# Designing a minibinder for a phage head-to-tail stopper

The site on the head-to-tail stopper of Caudoviricetes poses a problem of mixed chemistry. Its strands and loops set greasy methionine, proline, valine and tryptophan side chains among charged residues and exposed backbone groups. A binder has to cover the nonpolar surface without stranding the polar groups beside it. All structures and outcomes here are computed predictions, and none comes from an assay.

Target sequence: MYDRRISIVTPGTAADGYSGVTVPDWATATVTEVPFGVEVQPRMTTEDTDDGRRGFIQVGWRVISPPGHVIPLGDLDRIRVEGMADDLDVVGNPGTWEHTSMRHSEIDVEVARG

Starting binder: SEFEDFLEKVKEVFREFLKQGFMTEKQVKQLAKNIYEDFGDLGFSDDEYDRIRETLFDLYYEYKEENQ

Here is the predicted structure of the unmutated complex.
Amino acid sequence: MYDRRISIVTPGTAADGYSGVTVPDWATATVTEVPFGVEVQPRMTTEDTDDGRRGFIQVGWRVISPPGHVIPLGDLDRIRVEGMADDLDVVGNPGTWEHTSMRHSEIDVEVARG
Amino acid sequence: SEFEDFLEKVKEVFREFLKQGFMTEKQVKQLAKNIYEDFGDLGFSDDEYDRIRETLFDLYYEYKEENQ
């Protein structure tokens, strides 16, 4: 069930030389191992159907932590799943799923672009 | 047909799952179940969804043989 190991990938920061605005820098990212196992469920998902073909389906996963364990995901963080070829971007708002006395995370993810 | 078009899209996306190097037999079962549940309103028959599941397992084992 919760048999997958994941890490949180937090980008570094770099300044845009013209504006001084900070941007994410994936080359200097830090990787923090999550100290508990999770479940990673593959799911085929639809995006909003704006491509004019017979529906659009794509690769996705849902990452689910055990009861009483919250994945400490920051706004810009990606998820690295042990054994998976690419890091994953978060889709939507992480941690919005079900609050109980045994709080946990359910996070929808897709292959990161960039 | 509408089913055959859907099946071809499912196969295309499933090949992307395989490239991630992550799939197990358990996860192929989970994916087939999720397709049945998430796309059940497309109106395909139970036999057609069974064919999707069988196709996913066929592709899975073919991929494992070619890459091991």
């Amino acid at each position: 069930m919760y048999d997958r190991r994941i890490s949180i990938v937090t980008p570094g920061t770099a300044a845009d030389g013209y504006s001084g605005v900070t941007v994410p820098d994936w080359a200097t990212a830090t990787v923090t191992e999550v100290p508990f196992g999770v479940e990673v469920q593959p799911r085929m998902t639809t995006e909003d159907t704006d491509d004019g073909r017979r529906g659009f389906i794509q690769v996705g996963w849902r990452v689910i932590s055990p009861p009483g364990h919250v994945i400490p995901l920051g706004d810009l963080d990606r998820i690295r799943v042990e054994g998976m070829a690419d890091d994953l971007d978060v889709v939507g708002n992480p941690g919005t799923w079900e609050h109980t006395s045994m709080r946990h995370s359910e996070i929808d993810v897709e292959v990161a672009r960039g | 047909s509408e089913f055959e078009d859907f099946l071809e899209k499912v196969k295309e996306v499933f090949r992307e799952f395989l490239k991630q190097g992550f799939m197990t037999e358990k996860q192929v079962k989970q994916l087939a179940k999720n397709i049945y549940e998430d796309f059940g309103d497309l109106g395909f028959s139970d036999d057609e969804y069974d064919r999707i599941r069988e196709t996913l397992f066929d592709l899975y084992y073919e991929y494992k043989e070619e890459n091991q």

The binder's helix 1, helix 2 and connecting loop face the site. Each mutant is made from the current lead, the best design so far, and compared with it.

## E2V + F17I

Q: If built, would E2V + F17I outbind the starting design?

A: Probably not; it is predicted to fall short. The binder's Phe17 spans target Pro42, Arg43, Met44, Val59, Gly60 and Trp61, whereas the shorter, branched isoleucine reaches only Val59. Binder position 2 has no steady contact either way, so poorer filling at 17 is the likelier cause.

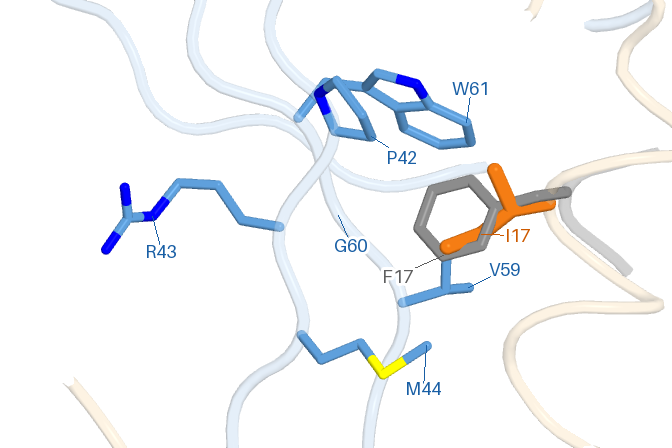
F17I beside target Pro42 to Met44 and Val59 to Trp61, with the old side chain gray, the new one orange and target residues blue. In every panel, a dashed line is a polar contact in that particular model; only those that persist from model to model count as bonds in the text.

## E2P + F22L

Q: How does E2P + F22L compare with the current lead?

A: It probably matches it. In the binder's loop, Phe22 rests against target Arg4, Val40 and Met84. Leucine gives up Val40 but reaches Val81 and Gly83, and its backbone hydrogen-bonds to Arg4, apparently an even trade. Binder Pro2 stays clear of the target.

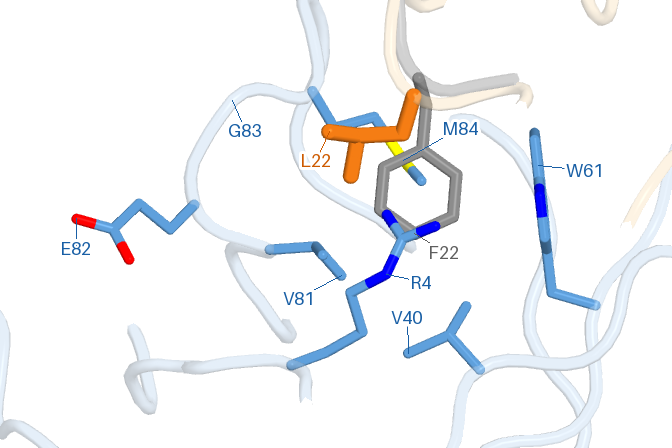
F22L near target Arg4, Val40, Val81 and Met84.

## E2Y + D38L

Q: Does E2Y + D38L reduce binding?

A: Yes, it is predicted to. Asp38 in binder helix 2 forms a salt bridge with target Arg43, while leucine only grazes Met44. Binder Tyr2 brushes target Arg53 and Arg54. The lost charge pair may be responsible, despite a new one between binder Asp41 and target Arg54.

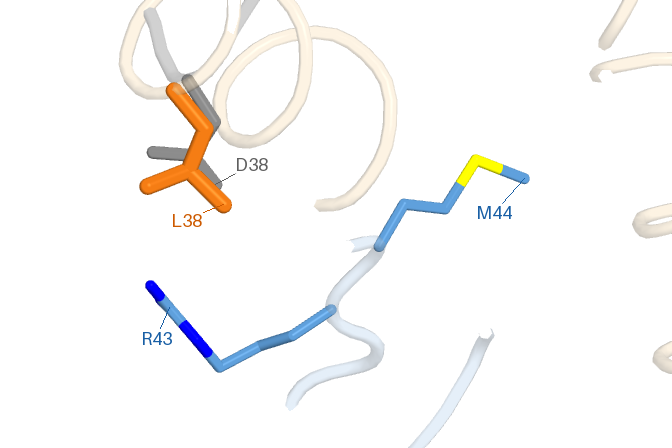
D38L beside target Arg43 and Met44.

## E2F + K26S

Q: Would the binder bind better or worse after E2F + K26S?

A: Neither; binding should be similar. Binder Lys26 only skims target Met1, and neither Ser26 nor Phe2 makes a steady contact. Binder Gln27 loses its hydrogen bond to target Arg4 at no evident cost.

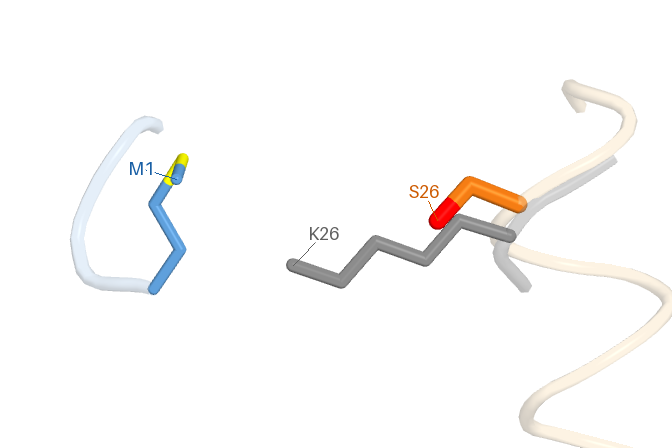
K26S near target Met1.

## K26R + D38E

Q: Would K26R + D38E, once made, beat the current lead?

A: Most likely, yes, and it becomes the current lead. Binder Arg26 lies against target Met1 and forms salt bridges with Asp3 and Glu39, though it also nears the like-charged Arg4. The longer binder Glu38 keeps the bridge to target Arg43. Either substitution could supply the gain.

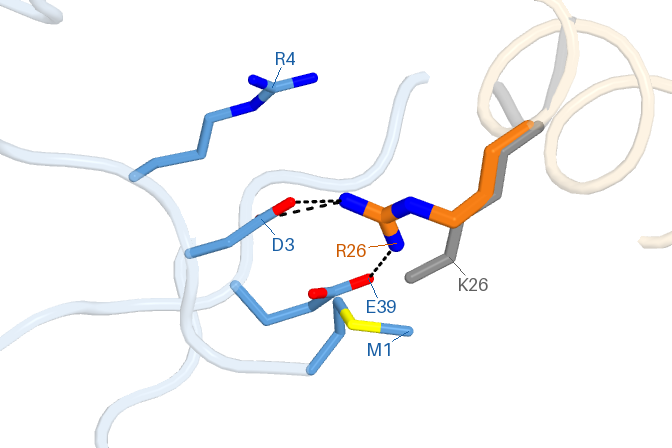
K26R among target Met1, Asp3, Arg4 and Glu39.

## F17W + Q27L

Q: How does F17W + Q27L fare against the current lead?

A: It probably underperforms by a wide margin, and no reliable bound structure emerges. Tryptophan adds bulk at binder position 17, while leucine cannot make binder Gln27's hydrogen bond to the target's Val40 backbone. Either might unsettle the fit.

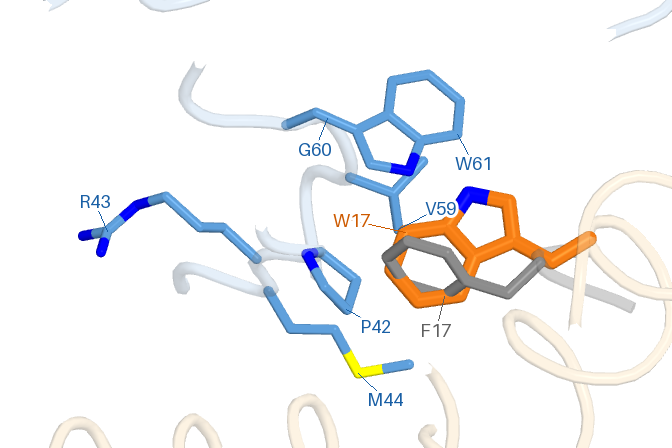
F17W with target Pro42, Met44, Val59 and Trp61.

## F22G + R51E

Q: Does F22G + R51E weaken binding?

A: No, predicted binding rises sharply, and both substitutions enter the current lead. Binder position 22 gives up its packing on target Arg4, Val40, Val81 and Met84 and gains a backbone hydrogen bond to Arg4. Binder Gln20 now also touches target Asp86. Glycine may let the loop settle more comfortably. Position 51, in binder helix 3, has no steady contact before or after, but its charge reversal could also contribute.

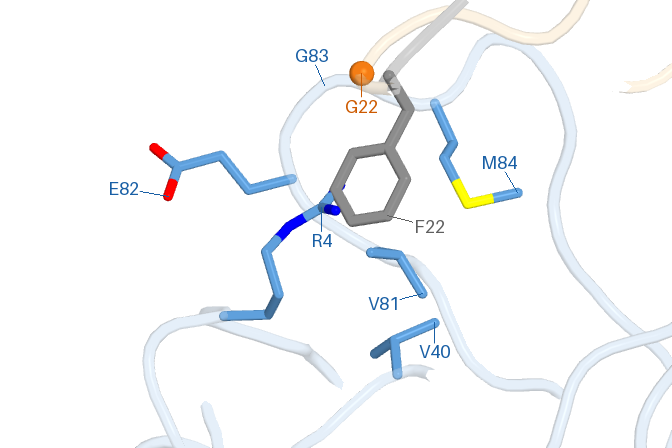
F22G near target Arg4, Val40, Val81 and Met84.

## F17M + Q27N

Q: Is binding better or worse after F17M + Q27N?

A: Neither, by prediction. Flexible Met17 in the binder still covers target Pro42, Val59 and Trp61, though not Arg43 or Met44. Binder Asn27 keeps the hydrogen bond to the target's Val40 backbone and adds one to Arg4, so a shorter amide seems adequate.

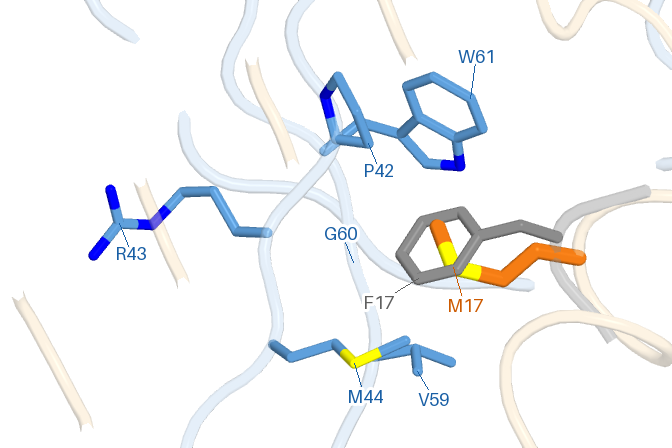
F17M against target Pro42, Val59 and Trp61.

## E12P + Q27N

Q: Assuming E12P + Q27N were built, would it outbind the current lead?

A: Probably not; it should fall short. Binder Asn27 makes the same contacts as in the previous mutant, and position 12 has no steady contact either way. Suspicion falls on proline, which lacks a backbone NH and may distort helix 1.

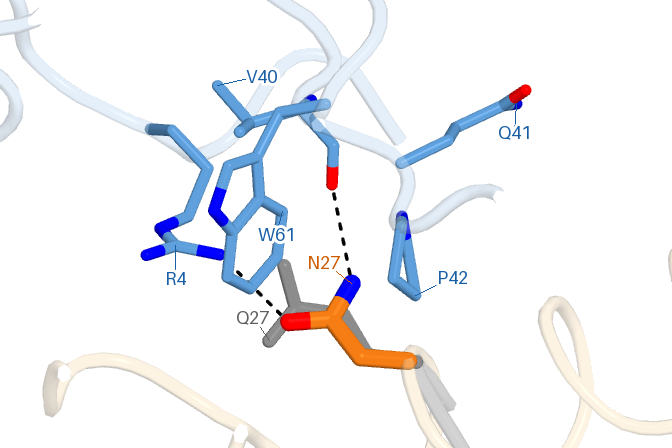
Q27N beside target Arg4, Val40 and Pro42.

## N34D + E38N

Q: How does N34D + E38N measure up to the current lead?

A: It probably underperforms. In binder helix 2, Asn34 hydrogen-bonds to the target's Met44 backbone and Glu38 pairs with Arg43. Both links vanish, leaving only glancing contacts. Moving the negative charge one turn along the helix evidently fails to replace them.

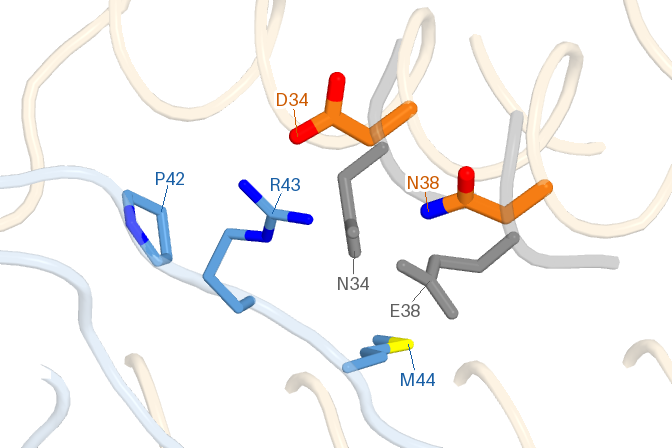
N34D + E38N beside target Pro42, Arg43 and Met44.

## F6W + F17W

Q: Does F6W + F17W lower binding?

A: Yes, in the prediction. In binder helix 1, Phe6 grazes target Ile57, whereas Trp6 lies on Thr46, Gly55 and Phe56. Binder Trp17 keeps phenylalanine's partners and adds target Gly60, while binder Gln20 leaves Trp61. The contacts do not readily explain the decline, although crowding is possible.

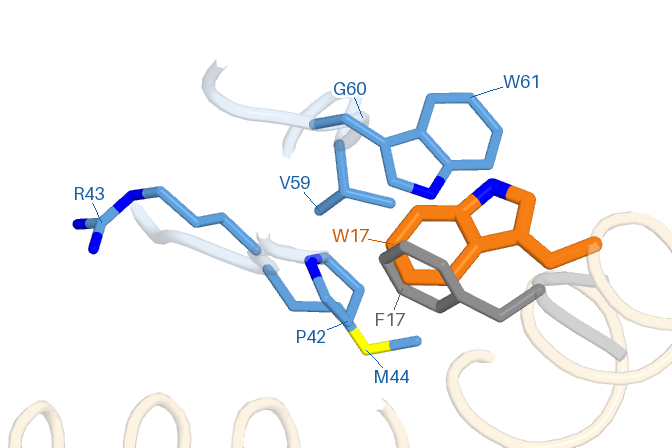
F17W against target Pro42, Met44, Gly60 and Trp61.

## Q27V + Q30G

Q: Would binding be better or worse after Q27V + Q30G?

A: Worse, the modelling suggests. Binder Val27 still touches target Pro42 but cannot hydrogen-bond to the Val40 backbone, and Gly30 loses glutamine's bond to target Glu39. Binder Gln20 also loses its bonds to target Ala85 and Asp86. These losses, or glycine loosening helix 2, could explain the result.

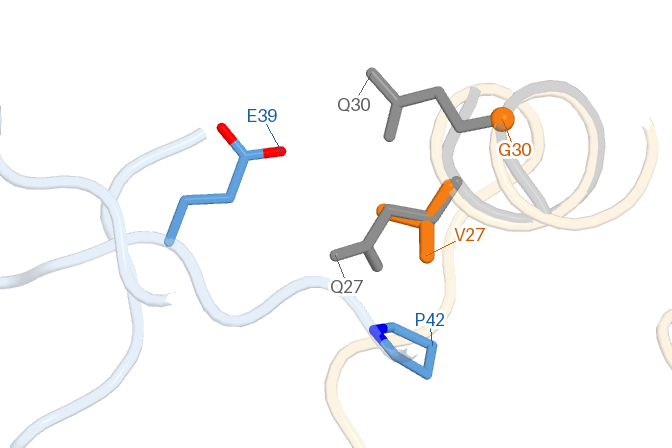
Q27V + Q30G near target Glu39 and Pro42, with the old binder laid onto the new pose.

## V10G + E38L

Q: If made, would V10G + E38L beat the current lead?

A: Probably not; it is predicted to fall far short, with no dependable docking. Glycine removes the binder's Val10 side chain from target Met44, and leucine removes the charge facing target Arg43. A nonpolar and an ionic contact go together, so their shares are unknown.

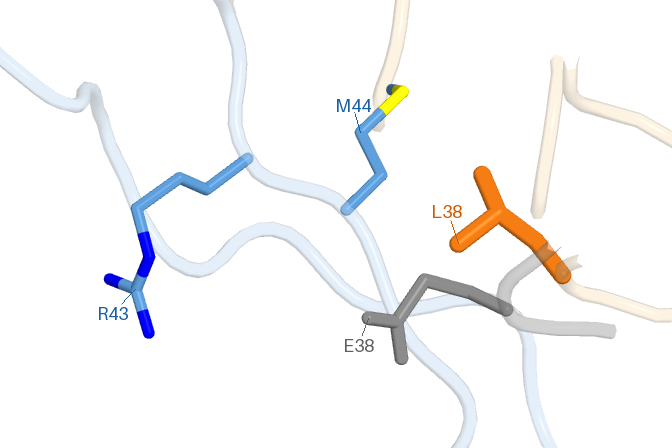
E38L with target Arg43 and Met44.

## G22F + E38L

Q: How does G22F + E38L compare with the current lead?

A: It probably underperforms badly. Binder Phe22 covers target Arg4, Val40, Trp61, Val81 and Met84, but the backbone bond to Arg4 disappears, as do binder Gln20's bonds to target Asp86. Binder Leu38 trades the Arg43 salt bridge for contact with target Thr45. The added packing seems unable to repay these polar losses.

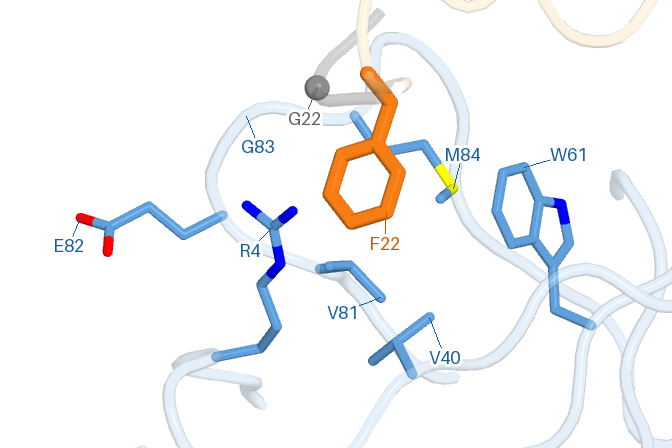
G22F among target Arg4, Val40, Trp61, Val81 and Met84.

## F17M + L31I

Q: Does F17M + L31I reduce binding?

A: No, predicted binding holds level. Binder Met17 again covers target Pro42, Val59 and Trp61. In binder helix 2, Ile31 keeps leucine's contacts with target Pro42 and Met44 but loses Arg43. Binder Phe14 now reaches Met44, so the patch stays covered.

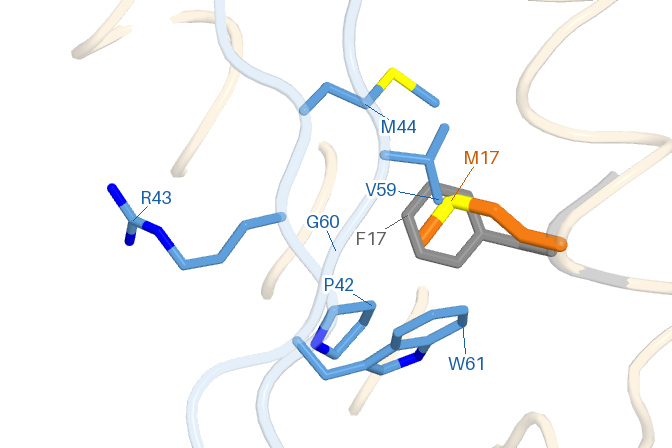
F17M beside target Pro42, Val59 and Trp61.

## E2D + L31K

Q: Would the binder do better or worse after E2D + L31K?

A: Much worse by prediction, with no trustworthy binding pose. Binder Glu2 has no steady contact to lose, but Leu31 sits on target Pro42, Arg43 and Met44. Lysine there would probably bury a positive charge next to an arginine.

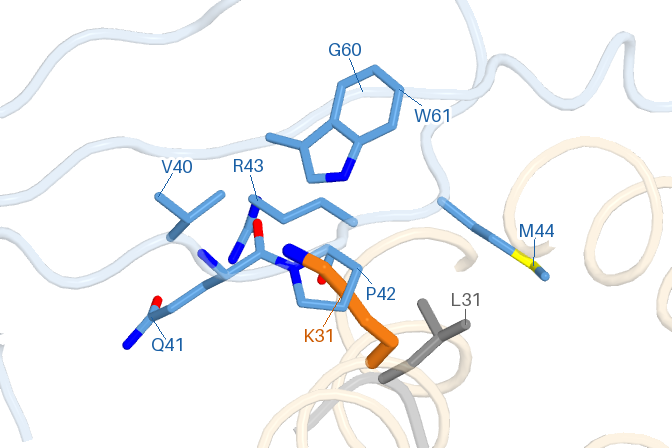
L31K near target Pro42, Arg43 and Met44, with the mutant laid onto the earlier design's pose.

## F17M + R26Y

Q: Assuming F17M + R26Y were built, would it outbind the current lead?

A: Probably not; they should be even. Binder Met17 packs as before, while Tyr26 only brushes target Glu39, giving up arginine's salt bridges to Asp3 and Glu39. Those bridges therefore look dispensable here.

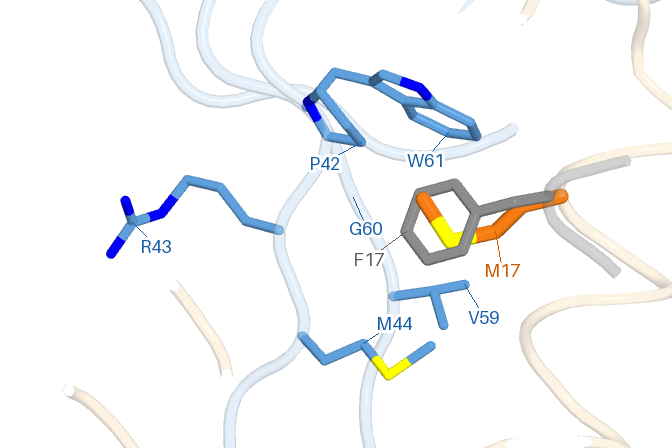
F17M with target Pro42, Met44, Val59 and Trp61.

## What this target wants

The best design carries F22G + K26R + D38E + R51E. It is predicted to bind far better than the starting design, with a confidently modelled interface.

Its sequence: SEFEDFLEKVKEVFREFLKQGGMTERQVKQLAKNIYEEFGDLGFSDDEYDEIRETLFDLYYEYKEENQ

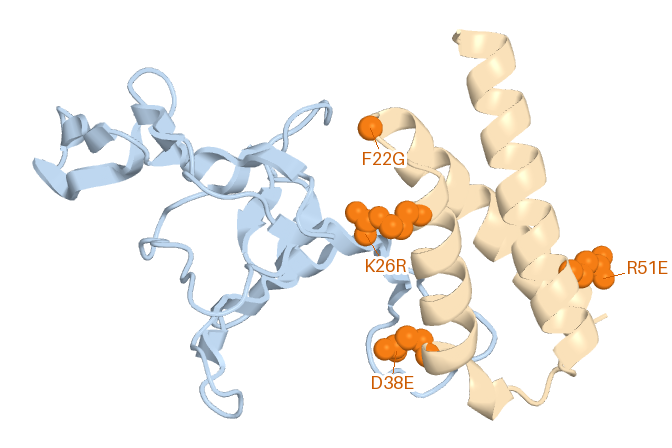
The whole final complex, with the target pale blue, the binder pale orange and side chains that differ from the start as orange spheres.

The predictions favor a nonpolar center, with binder Val10, Val13, Phe17, Leu31, Ile35 and Phe39 gathered around target Met44. Position 17 suits phenylalanine or methionine, both of which reach target Pro42, Val59 and Trp61. Position 31 suits leucine or isoleucine.

Around that center, they favor an acidic residue at binder position 38 for target Arg43, and amides at 20, 27, 30 and 34 for the target's Ala85 and Asp86, Val40, Glu39 and Met44, respectively. Glycine at binder position 22, whose backbone bonds to target Arg4, is favored alongside Glu51, though their effects are never separated. Binder positions 2 and 26 appear tolerant.

Because substitutions come in pairs, the warnings are inferences. The predictions discourage isoleucine or tryptophan at binder position 17, positive charge at 31, nonpolar residues at 27, loss of the acid at 38, and proline or glycine within the contacting helices.